# Fitting a minibinder to a DinB family protein

The chosen site on this DinB family protein, from a Saprospiraceae bacterium, posed a mixed chemical problem. It combined nonpolar methionine, leucine and phenylalanine side chains with charged groups and exposed backbone. A binder had to cover the oily surface while giving partners to the polar atoms it shielded from water. All structures and effects described here came from computation, not experiment.

Target sequence: MSIQSNLTITIQNRKAFKKILDSLSIEQINKIPQGFNNNIIWNAAHVLSIQQMLTYALGNLPFTLPKDQILEFNMGTRPQKEYVDEFIDQIKSQFFSTHDQLVQDISENKFETFNPFMTAIKVEVINIETAIAFNQYHEALHMGYMLNIRRFL

Starting binder, 69 residues: MKEVVKEFEKLVKGTKYETLFKFLLKESAEPKNGPYNMLINVAQFSDDEEDKELAKKLKKVMKKHGLDK

In the starting model, the binder's helix 2 lay along the target's Leu71 to Gly76, and the following loop ran beside target residues Phe117 to Ala120. The binder's helix 3 covered a surface including the target's Met53 and Phe63, while helix 4 reached the target's Lys67. Each variant was built on the working design, meaning the best so far, and compared with it.

## Helix 4 and the target's Lys67

The D51Q variant was dropped, as it was predicted to bind the target far worse. The binder's Asp51 had formed a salt bridge with the target's Lys67. Glutamine is longer and uncharged, so the lost charge pairing was a plausible cause, although the variant gave no reliable bound structure to inspect.

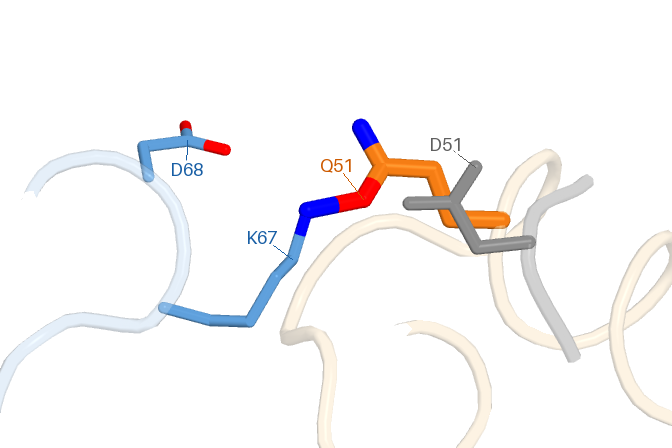
D51Q near the target's Lys67 and Asp68, with the old side chain gray, the new one orange and target residues blue. In every panel, a dashed line is a polar contact in that particular model; the text follows the consensus of the predictions, so the two can differ.

## Helix 2 and the target's Met75

The modelled interface after L24K was less stable. Like leucine before it, the binder's Lys24 touched the target's Met75, but binder Leu20 lost target Asn74, and binder Glu27 lost both its contact with Met75 and its backbone hydrogen bond to target Ala120. A charge on this nonpolar patch may have unsettled its neighbours.

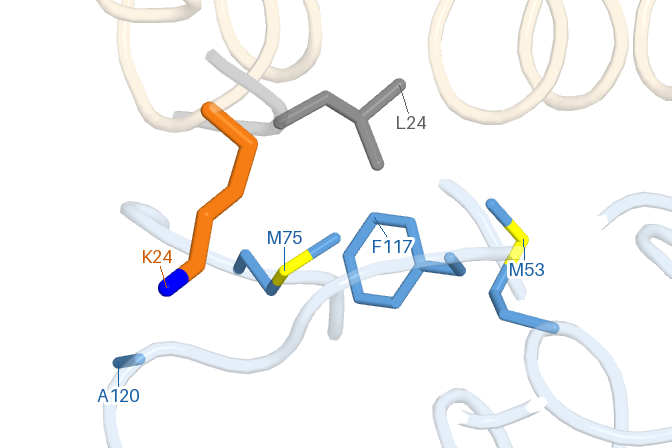
L24K with the target's Met53, Met75, Phe117 and Ala120.

Within the binder, L24F decreased the predicted affinity. Phenylalanine kept the position facing the target's Met75 nonpolar, yet the complex could not be modelled with confidence. Its rigid ring may have been too bulky for the space that leucine filled.

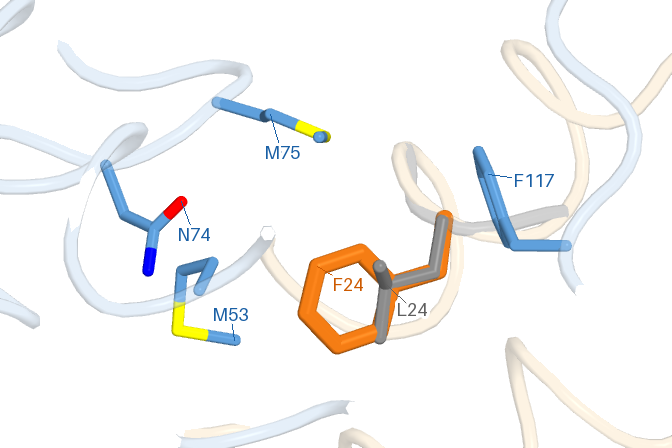
L24F among the target's Met53, Asn74, Met75 and Phe117.

The F23N variant was a keeper, expected to bind better, and became the working design. The binder's Phe23 had rested on the target's Met75 and Gly76. Asparagine still touched Met75 and added a hydrogen bond to its backbone, which probably suited this spot better than a ring did. Elsewhere, binder Tyr17 gained a hydrogen bond to target Lys67. Binder Thr19 and Leu20 lost their contacts with target Gly76 and Met53, respectively, and binder Lys32 lost its salt bridge to target Glu124.

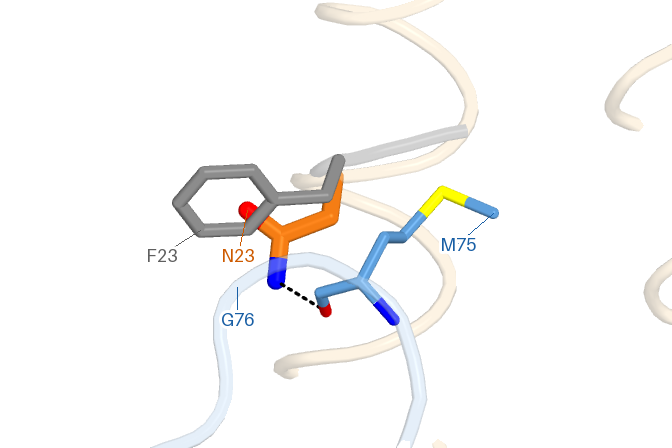
F23N beside the target's Met75 and Gly76.

After L24I/N33V, the interface was computed to be more stable, and both substitutions were carried forward. The binder's Ile24 met the target's Met75 as leucine had. In helix 3, Val33 grazed the target's Asn115 and Pro116, whereas Asn33 had made no steady contact. Binder Lys32 regained its salt bridge to target Glu124, and binder Gly34 made a backbone hydrogen bond to Pro116. Neither substitution was tested alone, so the credit could not be divided.

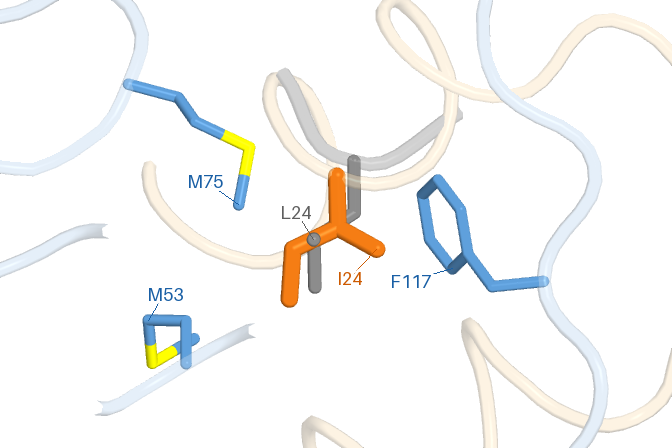
L24I with the target's Met53, Met75 and Phe117.

## Helix 3 and the surface around the target's Leu71

The F45Y substitution left the predicted affinity essentially unchanged and was not kept. Tyrosine preserved the binder's packing against the target's Asn60, Leu61 and Pro62 and added a hydrogen bond to the Asn60 backbone. That bond may only have repaid the cost of taking the hydroxyl out of water.

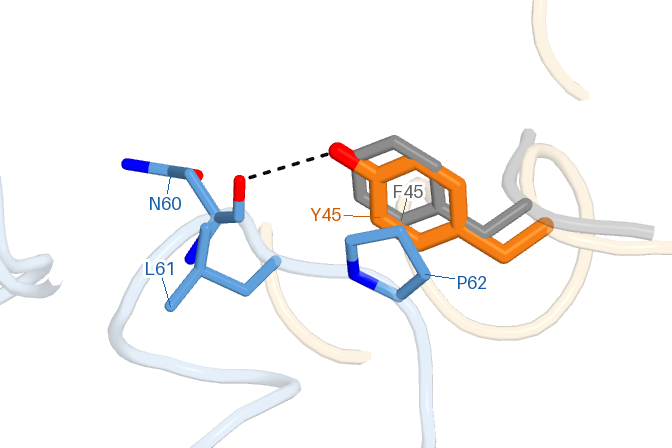
F45Y against the target's Asn60, Leu61 and Pro62.

The K16M variant brought no predicted gain or loss, so lysine stayed. In a binder loop, Lys16 had touched the target's Leu71 while sitting near the like charge of target Lys67. Methionine kept the packing and removed that charge, and binder Ala29 picked up target Lys122. Any repulsion was apparently mild, or offset by the nearby negative charge of target Asp68.

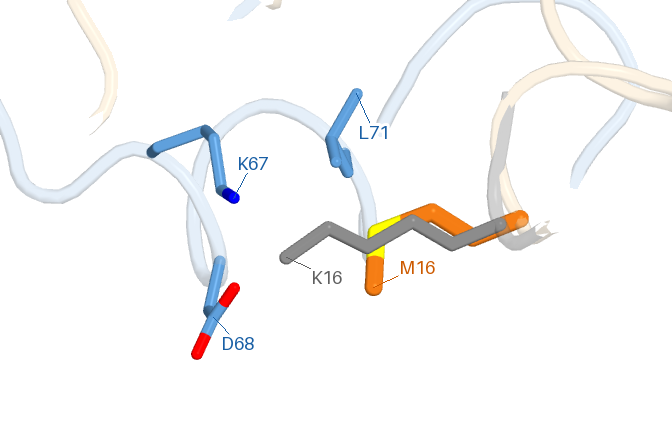
K16M near the target's Lys67, Asp68 and Leu71.

With F45V, the modelled interface was far less stable. The binder's Val45 touched the target's Pro62 and Phe63 but no longer reached Asn60 or Leu61. Since tyrosine had been tolerated, this stretch of the target seemed to need a large, flat side chain lying across it.

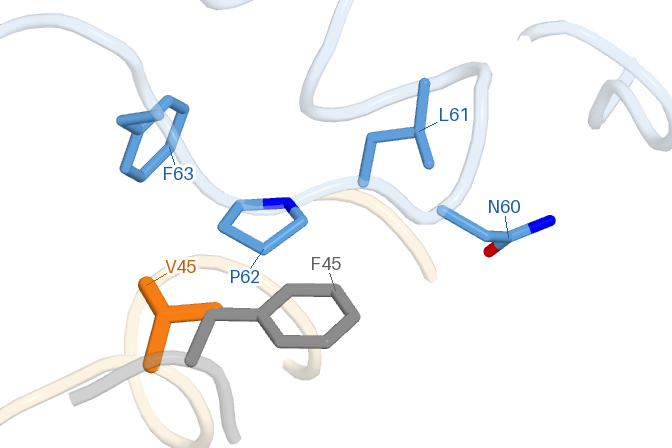
F45V with the target's Asn60, Leu61, Pro62 and Phe63.

The V42L substitution increased the predicted affinity and joined the working design. The binder's Val42 had contacted the target's Met53, Phe63 and Lys67. Leucine kept the first two and exchanged Lys67 for Leu71, while binder Tyr17, Val33 and Phe45 gained contacts with target Leu71, Pro116 and Phe63, respectively. The extra carbon probably filled this hydrophobic patch more completely, and leucine also suits a helix better than valine does.

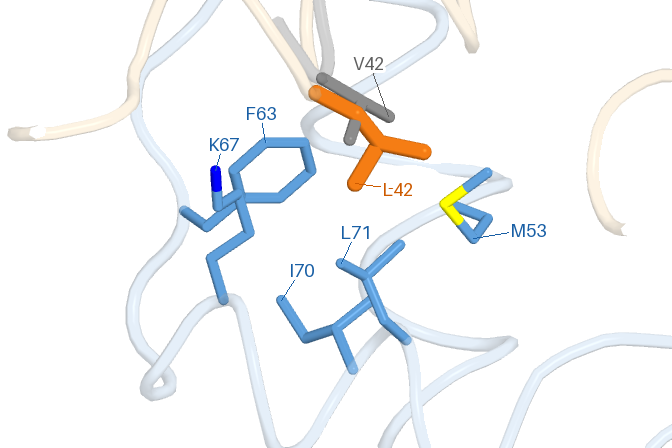
V42L among the target's Met53, Phe63, Lys67, Ile70 and Leu71.

## Binder contacts along the target's Asn115 to Ala120 and beyond

The L20Y/N37D variant was discarded, with far worse predicted binding and no dependable model of the complex. The binder's Leu20 had lain against the target's Asn74, and its Asn37 had touched and hydrogen-bonded to the target's Asn115. Tyrosine added bulk, while aspartate replaced a hydrogen-bond donor with a negative charge. Either or both could have been responsible.

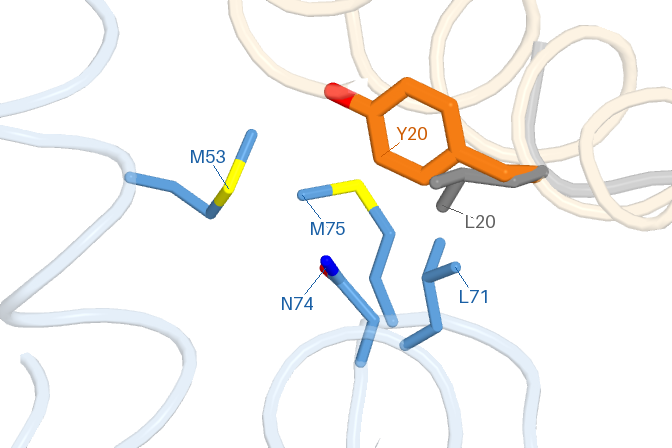
L20Y near the target's Met53, Leu71, Asn74 and Met75.

The interface after A29V was predicted to be less stable. In the binder's loop, valine kept alanine's backbone hydrogen bond to the target's Met118 and its contact with target Ala120. The contacts therefore did not explain the decline, though a branched side chain may have strained the loop.

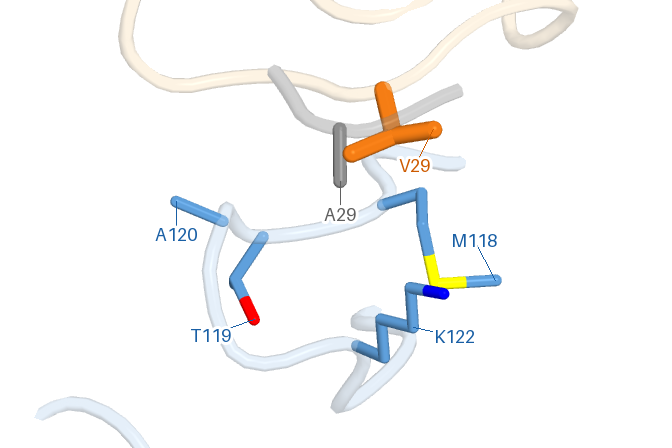
A29V alongside the target's Met118, Thr119, Ala120 and Lys122.

Together, I24T/F45L sharply decreased the predicted affinity, and no trustworthy binding arrangement emerged. Threonine put a hydroxyl where the binder's Ile24 had met the target's Met75. Leucine removed the ring that had spanned target Asn60 to Phe63. The result agreed with the earlier variants at both positions but could not be assigned to either.

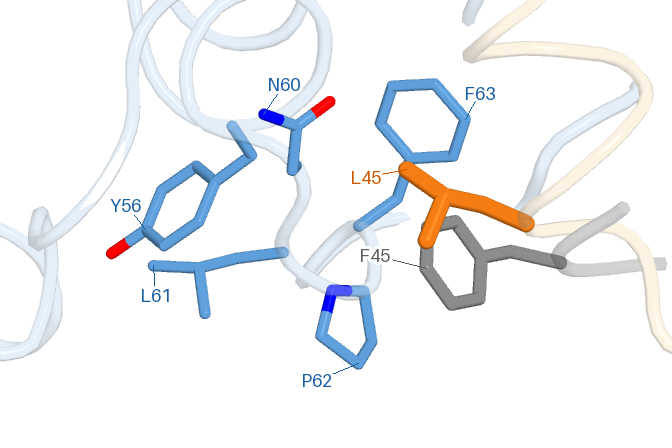
F45L with the target's Tyr56, Asn60, Leu61, Pro62 and Phe63.

The K32N/N41H variant was expected to bind worse and was set aside. At binder position 32, asparagine gained a hydrogen bond to the target's Met118 backbone but gave up the Pro116 contact and the Glu124 salt bridge. The binder's His41 kept a hydrogen bond to the target's Ala57 backbone, traded one to Asn60 for one to the Leu61 backbone, and packed more widely. Among other shifts, binder Asn37 lost its hydrogen bond to target Asn115. The new contacts apparently did not repay the losses, whichever substitution mattered more.

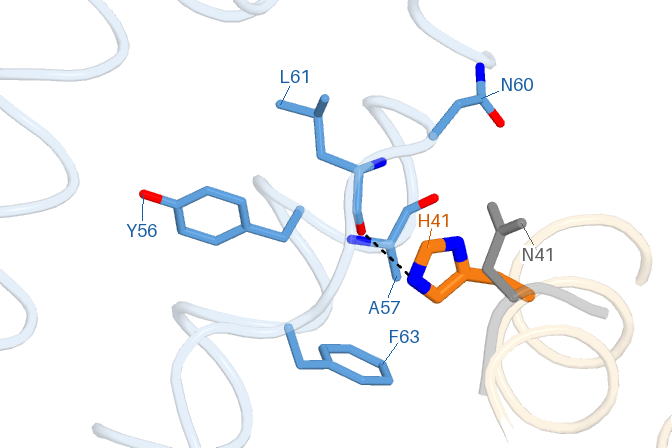
N41H among the target's Tyr56, Ala57, Asn60, Leu61 and Phe63.

## The target's Lys67, Phe117 and Asn60

After D51E, the modelled interface was about as stable as before, and aspartate was retained. The binder's Glu51 preserved the salt bridge to the target's Lys67, with which binder Leu42 gained a backbone hydrogen bond and binder Ser46 lost its packing. Glutamate is about the size of glutamine, so comparison with D51Q suggested that charge mattered here and length much less.

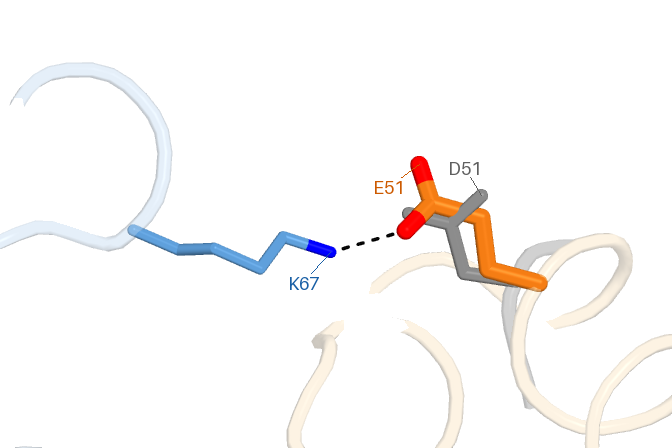
D51E opposite the target's Lys67.

Within the binder, P35N did not appreciably alter the predicted affinity and was not adopted. Asparagine touched the target's Phe117 just as proline had. Small shifts elsewhere, including a new backbone hydrogen bond from binder Ala29 to target Thr119 and a lost contact between binder Leu42 and target Leu71, may have cancelled out. Proline's ring appeared dispensable.

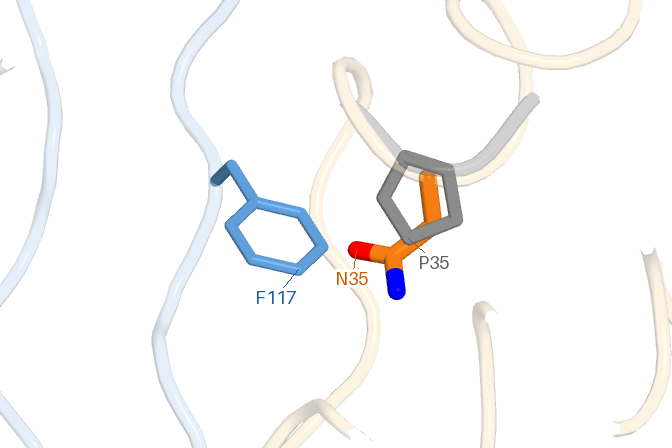
P35N beside the target's Phe117.

The S28T/N41R variant was rejected, being predicted to bind far worse. The binder's Thr28 kept serine's contact with the target's Phe117 and its hydrogen bond to the Met118 backbone. Arg41 still hydrogen-bonded to target Asn60 but lost the bond to the Ala57 backbone, and binder Phe45 no longer touched Asn60. The visible losses centred on the long, charged arginine, although threonine's branching could also have contributed.

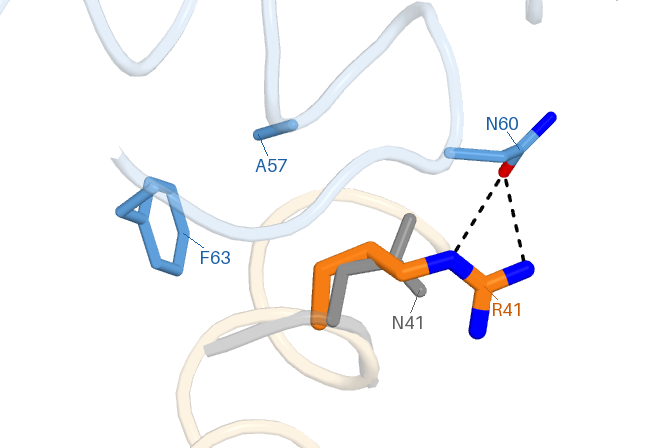
N41R with the target's Ala57, Asn60 and Phe63.

The computed interface after S28V was less stable, so serine remained. The binder's Val28 still touched the target's Phe117 but had no hydroxyl to offer the Met118 backbone. Nearby, binder Val33 shifted from target Pro116 to Asn115, and binder Ala29 gained a backbone hydrogen bond to target Thr119. Loss of the serine's hydrogen bond, perhaps compounded by branching, was the likely cost.

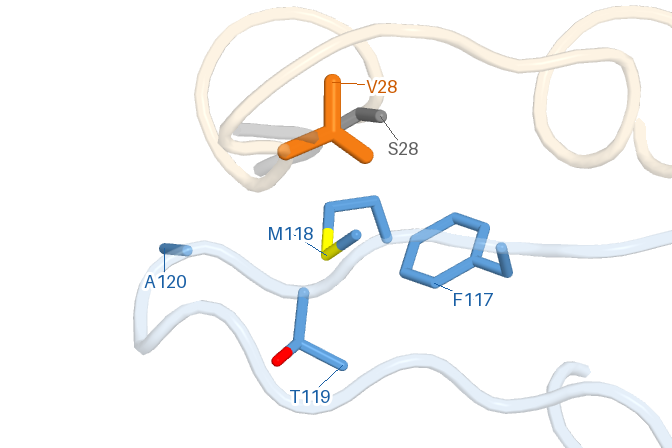
S28V next to the target's Phe117, Met118, Thr119 and Ala120.

## The complete interface

The best design carried F23N/L24I/N33V/V42L. It was predicted to bind far better than the starting design, and its interface was modelled with confidence.

Final binder: MKEVVKEFEKLVKGTKYETLFKNILKESAEPKVGPYNMLINLAQFSDDEEDKELAKKLKKVMKKHGLDK

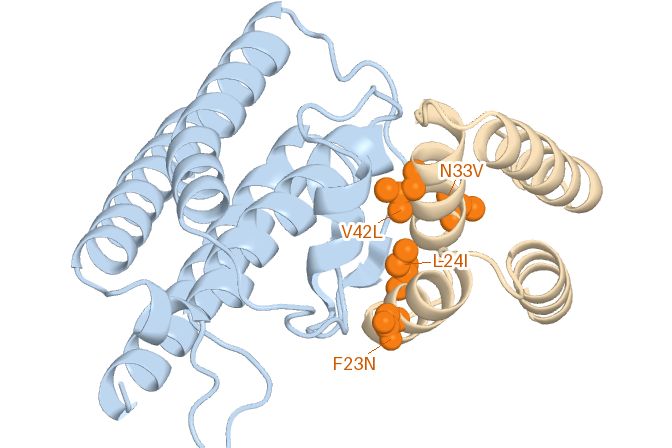
The whole final complex, with the target pale blue, the binder pale orange and side chains that differ from the start as orange spheres.

The predictions favored a well-fitted nonpolar core. On the binder, this meant leucine at 42 against the target's Met53, Phe63 and Leu71, beside the untested Met38, and an aromatic ring at 45 across target Asn60 to Phe63. Position 24 did best with leucine or isoleucine against the target's Met75; the isoleucine came with Val33, so their separate merits remained unknown.

Around that core, the models favored specific polar partners: an acidic side chain at binder position 51 for the target's Lys67, asparagine at 23 for the target's Met75 backbone, and serine at 28 for its Met118 backbone. The binder's Leu20, Lys32, Asn37 and Asn41 also seemed worth keeping, though they were changed only in pairs. Positions 16 and 35 each tolerated the replacement tried.

The predictions argued against removing the charge at binder position 51, shrinking the ring at 45, placing lysine or phenylalanine at 24, and putting valine in the loop at 28 or 29.